Scientist: The target is NADP-reducing hydrogenase subunit HndA from Anaerohalosphaera lusitana.

Target sequence: MFRRKKKLEITICMGSSCFSRGSRDSLEVLQKYLEEEGLEEKVDLRGALCMGNCKKGPNMVVSDEEYENVTPGTVVDIVKHHLERK

Starting binder: SRERVRMTKEELIYVLGFLNRGKMSMRDSVMAVVEGLGMIEESDRKEVLRHMIRLLKKMKVKIAREFLRDLLRELRRENPKALKILEEVVREN

This is the structural model for those sequences.
């Protein structure tokens, strides 16, 4: 069975707790990375609440893998890891 | 980067952008706005709600009406001060 290529789904916690912990800074770094590398067509960036332990936020889900305490310094590496798996 | 105790008005406006682009569910968007209104400075609530109403006017009428109805219901329970401000903003427009 052969799957069609689809976008890498990234879901960012948009809760106030994650934002007060700096989630926006990581999101801005990620969006800039995607734009500079021409990757917007390969990624579907979405928002949600209560993706898990908000106290361990900022939280991000890439495909089915959860990432906690995501920072501007780690967010691009996480996404690169998933893009390179394929 | 720094951890902060409060959320900024710009951050909440950013969340509203995900609702407007269909990148966040209606339920999550309502709850994110309710939470955010409790986390931003009270003096910023009116400006944020004015921005929200402007965005809702650009959306399909049925979707905007459903969002506003759900938001009003949740604010009545969780943040009556913010509900009063939203009602004032709606009357201005």
């Amino acid at each position: 069975m052969f799957r069609r290529k689809k976008k890498l789904e990234i879901t960012i916690c948009m809760g106030s707790s994650c934002f007060s912990r700096g989630s926006r800074d990581s999101l801005e770094v990620l969006q800039k990375y995607l734009e500079e590398e021409g990757l917007e067509e390969k990624v579907d960036l979405r928002g949600a609440l209560c993706m898990g332990n908000c106290k361990k936020g900022p939280n991000m889900v890439v495909s089915d893998e959860e990432y906690e305490n995501v920072t501007p310094g780690t967010v691009v590496d996480i996404v690169k890891h998933h893009l390179e798996r394929k | 980067s720094r951890e902060r105790v409060r959320m900024t008005k710009e951050e909440l406006i950013y969340v509203l952008g995900f609702l407007n682009r269909g990148k966040m569910s209606m339920r999550d968007s309502v709850m994110a706005v309710v939470e955010g209104l409790g986390m931003i400075e009270e003096s910023d609530r009116k400006e944020v709600l004015r921005h929200m109403i402007r965005l809702l006017k650009k959306m399909k009428v049925k979707i905007a009406r459903e969002f506003l109805r759900d938001l009003l219901r949740e604010l009545r329970r969780e943040n009556p001060k913010a509900l009063k401000i939203l009602e004032e903003v709606v009357r201005e427009n």

Every structure and binding effect here is a computed prediction, not a measurement.

Binder E11 lies against target F19 and R24, and binder M31 grazes target L49. Does binding survive E to F at position 11 and M to Q at 31?

Colleague: Yes, and it is predicted to improve, so this becomes the template. F11 covers target G15, S16 and F19, Q31 rests on target L49, and binder E10 gains a salt bridge to target R24. Burying the ring may help, but neither edit is isolated.

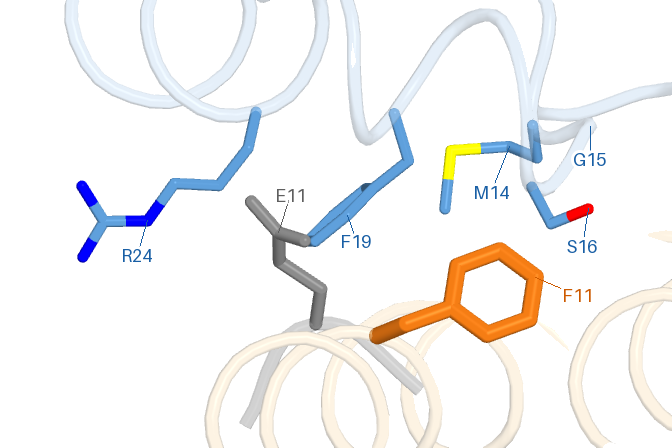
E to F at binder position 11, old side chain gray and new orange, with target G15, S16, F19 and R24 in blue. Throughout, dashed lines are the polar contacts of just the one model drawn; only those that persist from model to model count as bonds in the text.

Scientist: Binder D28 hydrogen-bonds to target L49's backbone, while binder E35 and M39 sit by target S16. Can I order D to I at 28, E to L at 35 and M to Y at 39 without losing binding?

Colleague: No, binding likely drops sharply, and no reliable bound structure emerges. Isoleucine's side chain cannot hydrogen-bond, which is one possible cause.

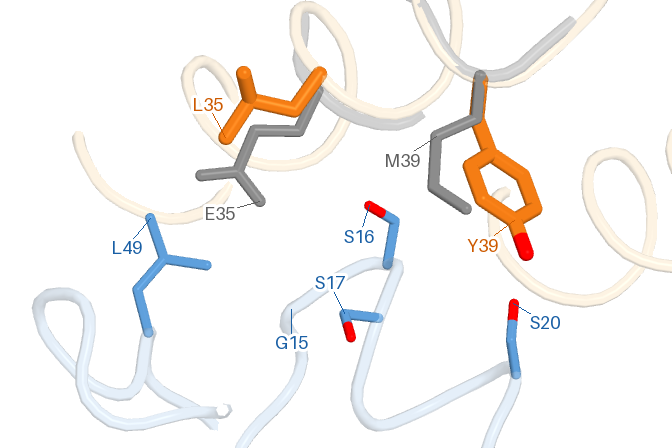
M to Y at 39 and E to L at 35, overlaid on the template's pose near target S16 and S20.

Scientist: Binder M7 and F11 both contact target F19. How do M to I at 7 and F to Q at 11 change affinity?

Colleague: They probably lower it. Q11 hydrogen-bonds to target S16 and M14's backbone, but I7 hardly reaches target F19. The shorter, branched side chain may be the cost.

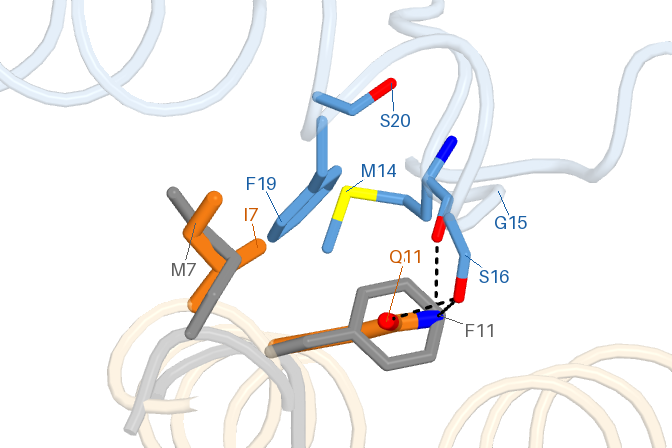
F to Q at 11 and M to I at 7, beside target M14, S16 and F19.

Scientist: Binder E10 and K23 form salt bridges with target R24 and D44, respectively, and binder Q31 touches target L49. With E to L at 10, K to H at 23 and Q to T at 31, is the binder poorer?

Colleague: Yes, much poorer in the prediction. H23 hydrogen-bonds to the target backbone at L45 and G47, but both salt bridges vanish, which plausibly contributes.

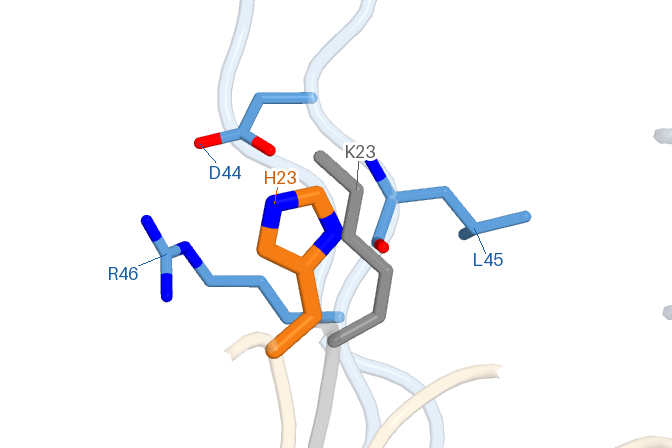
K to H at 23, beside target D44, L45 and R46.

Scientist: Binder E10 pairs with target R24, Y14 lies across target F19, R24 and L27, and A32 brushes target M14 and L49. Does binding survive E to Q at 10, Y to F at 14 and A to V at 32?

Colleague: No, it is expected to weaken. F14 keeps the tyrosine's contacts and V32 meets target L49, but neutral Q10 cannot form the salt bridge. That or the missing tyrosine hydroxyl could matter.

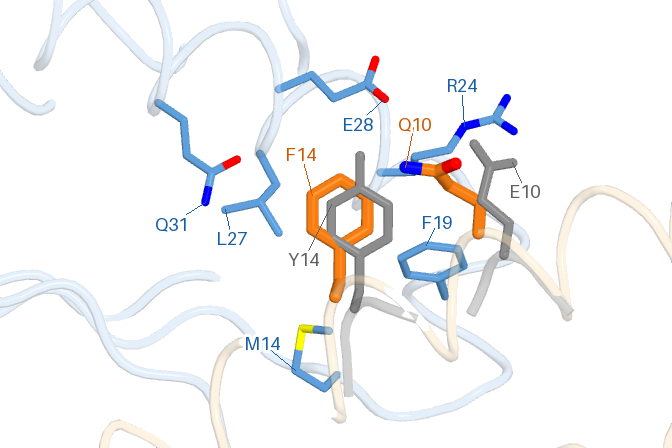
Y to F at 14 and E to Q at 10, near target F19, R24 and L27.

Scientist: Binder F18 nestles against target L27 and strand residues L45 to G47, while D28 holds target L49's backbone. Can I safely order F to W at 18 and D to M at 28?

Colleague: No, binding likely falls steeply. W18 adds contact with target M14, but M28 trades the hydrogen bond for contact with target A48. The lost bond or the larger ring's fit may be responsible.

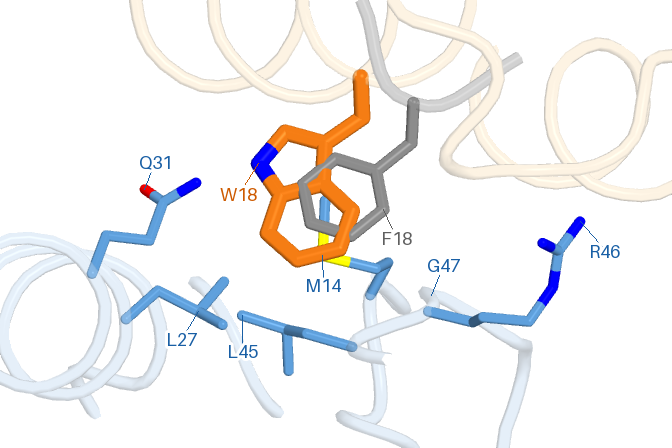
F to W at 18, among target M14, L27 and L45 to G47.

Scientist: Binder V15 grazes target M14, M24 covers target M14, G47 and A48, and D28 bonds to target L49. What do V to S at 15, M to R at 24 and D to G at 28 do to affinity?

Colleague: They probably lower it greatly, and the binder's placement becomes uncertain. Putting charge on a nonpolar patch could hurt, as could removing the aspartate.

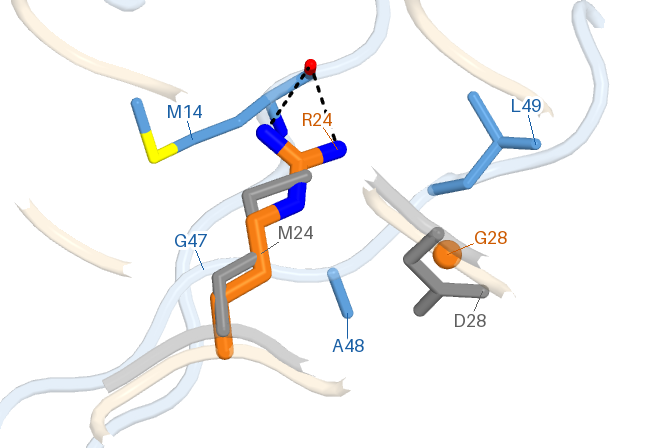
M to R at 24 and D to G at 28, near target M14, A48 and L49.

Scientist: Binder Y14 spans target F19, R24 and L27, and A32 sits just off target M14 and L49. Do Y to W at 14 and A to Q at 32 make a poorer binder?

Colleague: Yes, a far poorer one by prediction. Q32 gains a hydrogen bond to target S16's backbone, but W14 leaves target R24, and binder F11, F18 and M24 each shed contact. The added bulk may disturb the fit.

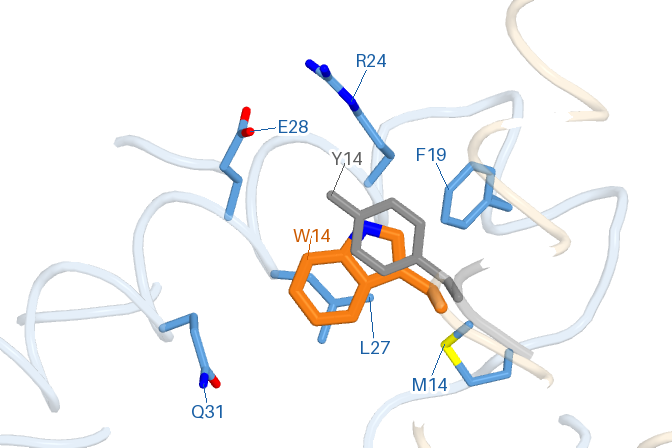
Y to W at 14, near target F19, R24, L27 and Q31.

Scientist: Binder F11 covers target G15, S16 and F19. Binder K23 pairs with target D44 but also sits near positively charged R46. Does binding survive F to W at 11 and K to I at 23?

Colleague: Yes, it is predicted to stay about level, so the template stands. W11 adds a hydrogen bond to target M14's backbone, and I23 keeps the backbone bond to target G47. The D44 salt bridge seems dispensable here, perhaps offset by W11 or by relieved repulsion.

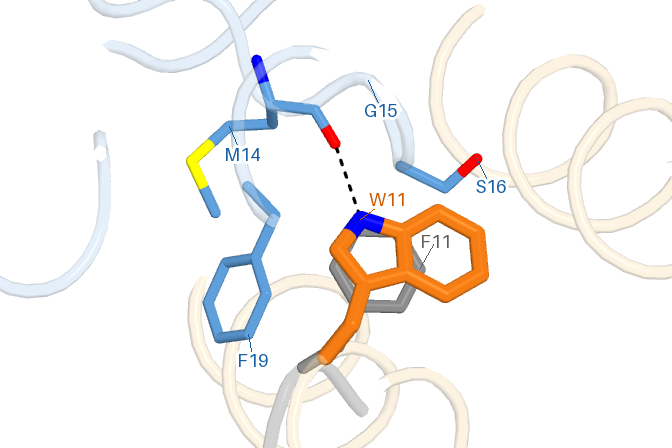
F to W at 11, against target M14, G15, S16 and F19.

Scientist: Binder F18 sits between target L27 and the L45 strand, and E35 skims target G15, S16 and L49. Can I order F to Y at 18 and E to I at 35 without worry?

Colleague: No, expect a large drop, with no dependable model of the complex. A hydroxyl may be hard to bury at 18, or isoleucine may suit the polar surroundings of 35 poorly.

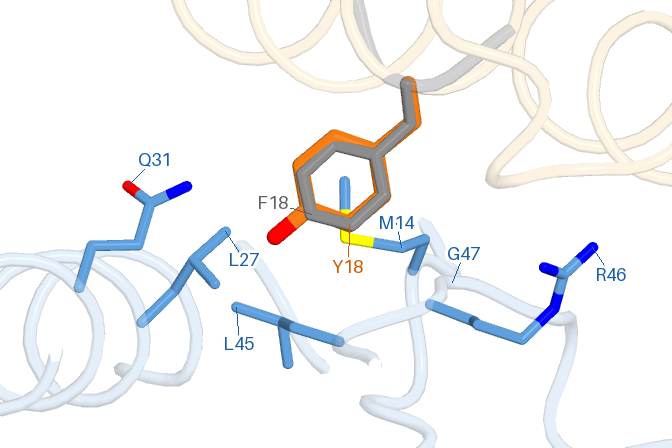
F to Y at 18, overlaid on the template's pose near target L27, L45 and R46.

Scientist: Binder E10 pairs with target R24, while A32 and E35 lightly touch target L49. How do E to K at 10, A to V at 32 and E to K at 35 affect affinity?

Colleague: They probably reduce it a lot. V32 contacts target L49, but both lysines make only glancing contact. Reversing the charge beside target R24 likely turns attraction into repulsion.

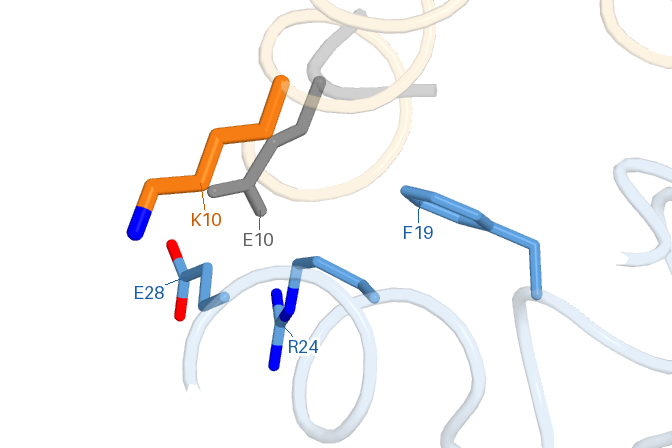
E to K at 10, near target R24 and E28.

Scientist: Binder F18 contacts target L27 and L45 to G47, D28 bonds to target L49, and A32 brushes it. Is the variant with F to A at 18, D to N at 28 and A to V at 32 poorer?

Colleague: Yes, it is predicted to be far poorer, with no trustworthy binding position. Alanine probably leaves the ring's space empty, and asparagine may accept the backbone hydrogen bond less well than aspartate.

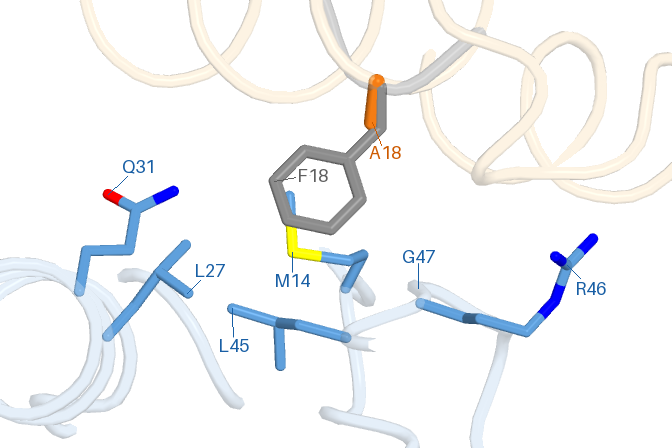
F to A at 18, overlaid on the template's pose near target L27, L45 and G47.

Scientist: Binder E35 grazes target S16, and M39 rests on it. Does binding withstand E to L at 35 and M to F at 39?

Colleague: No, modelled binding weakens. L35 scarcely meets target S16, and F39 contacts target S20 instead. This serine-rich stretch may offer little to leucine or a ring.

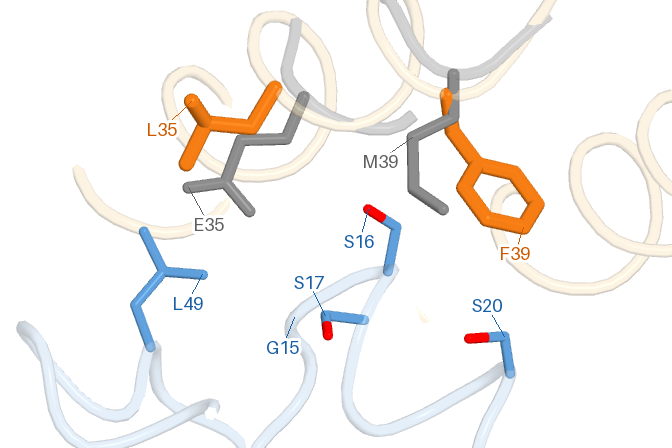
M to F at 39 and E to L at 35, near target S16 and S20.

Scientist: Binder F11 covers target G15, S16 and F19, R21 just reaches target Q31, and L72 has no lasting target contact. Can I order F to Q at 11, R to K at 21 and L to M at 72 without losing binding?

Colleague: Yes, binding should improve, and this becomes the template. Q11 hydrogen-bonds to target S16 and M14's backbone while still touching F19, and binder Y14 and V15 settle onto target M14. Neither K21 nor M72 steadily contacts the target. Glutamine may suit this partly polar site, with I7 having hurt it earlier, but the other edits could contribute indirectly.

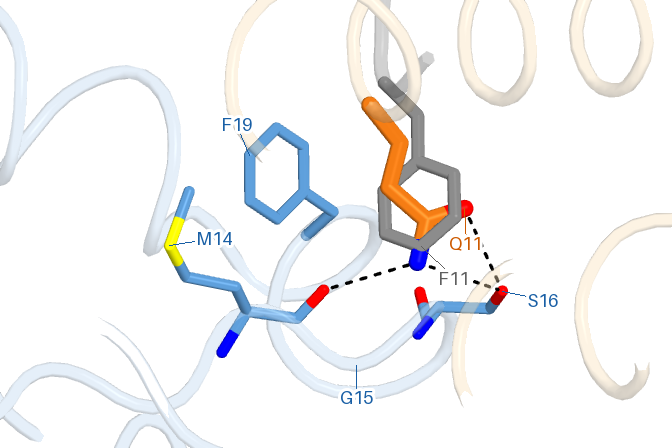
F to Q at 11, beside target M14, S16 and F19.

Scientist: Binder E10 pairs with target R24, V15 touches target M14, and G22's backbone hydrogen-bonds to target R46. How do E to S at 10, V to T at 15 and G to A at 22 change affinity?

Colleague: They probably cut it sharply, and no convincing complex forms. Serine cannot make the salt bridge, threonine puts a hydroxyl by methionine, and alanine may strain the loop; any could be responsible.

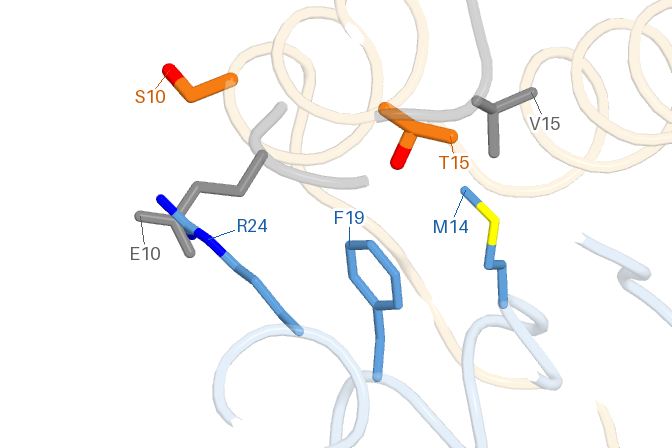
V to T at 15 and E to S at 10, near target M14 and R24.

Scientist: Binder Y14 contacts target M14, F19, R24 and L27, and K23 lies by target D44 and R46. Do Y to R at 14 and K to E at 23 give a poorer binder?

Colleague: Yes, predicted binding is much poorer, and the arrangement is unresolved. Plausibly, R14 repels target R24 and E23 repels target D44.

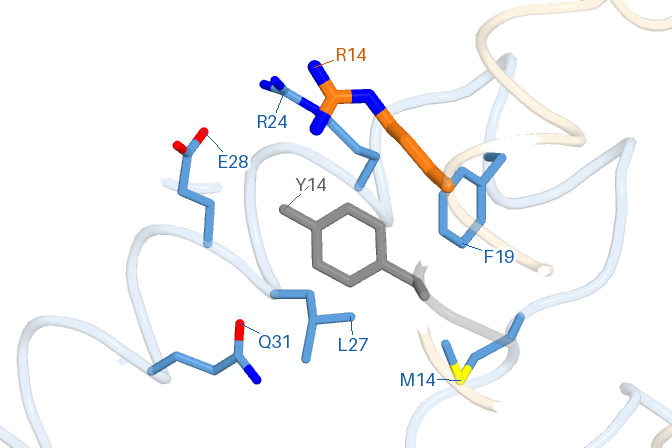
Y to R at 14, overlaid on the template's pose near target F19, R24 and L27.

Scientist: Which design comes out best?

Colleague: The current template, carrying Q11, K21, Q31 and M72. It is predicted to bind far better than the start, with a confidently modelled interface.

Final binder: SRERVRMTKEQLIYVLGFLNKGKMSMRDSVQAVVEGLGMIEESDRKEVLRHMIRLLKKMKVKIAREFLRDLMRELRRENPKALKILEEVVREN

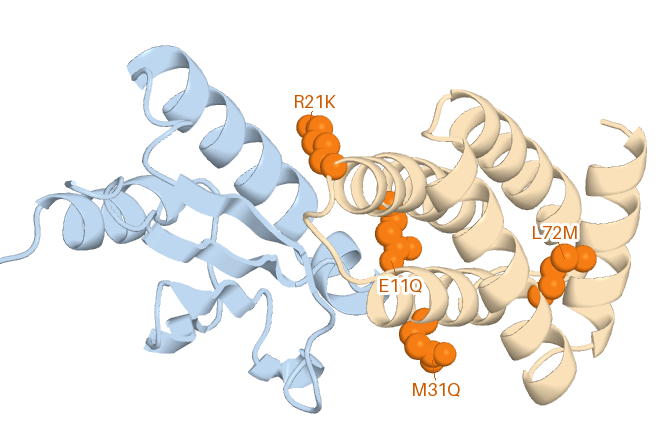
The final complex, target pale blue and binder pale orange, with side chains that differ from the start as orange spheres.

Scientist: What does this target want from a binder?

Colleague: The edits came in groups, so individual preferences are inferences. The predictions favor a largely nonpolar center, with binder M7, Y14, V15, F18 and M24 covering target M14, F19, L27 and the strand around G47. Around it they favor polar partners: binder E10 for target R24, D28 for target L49's backbone, and E35 for target S16, with flexible M39 alongside. Binder position 11 accepts an aromatic ring or a hydrogen-bonding glutamine. At binder 23, the backbone bond to target G47 may matter more than the charge.

They argue against losing the acids at binder positions 10, 28 and 35, swapping the rings at 14 and 18, enlarging A32 or putting a ring at 39, making 15 or 24 polar, and placing like charges beside target R24 or D44.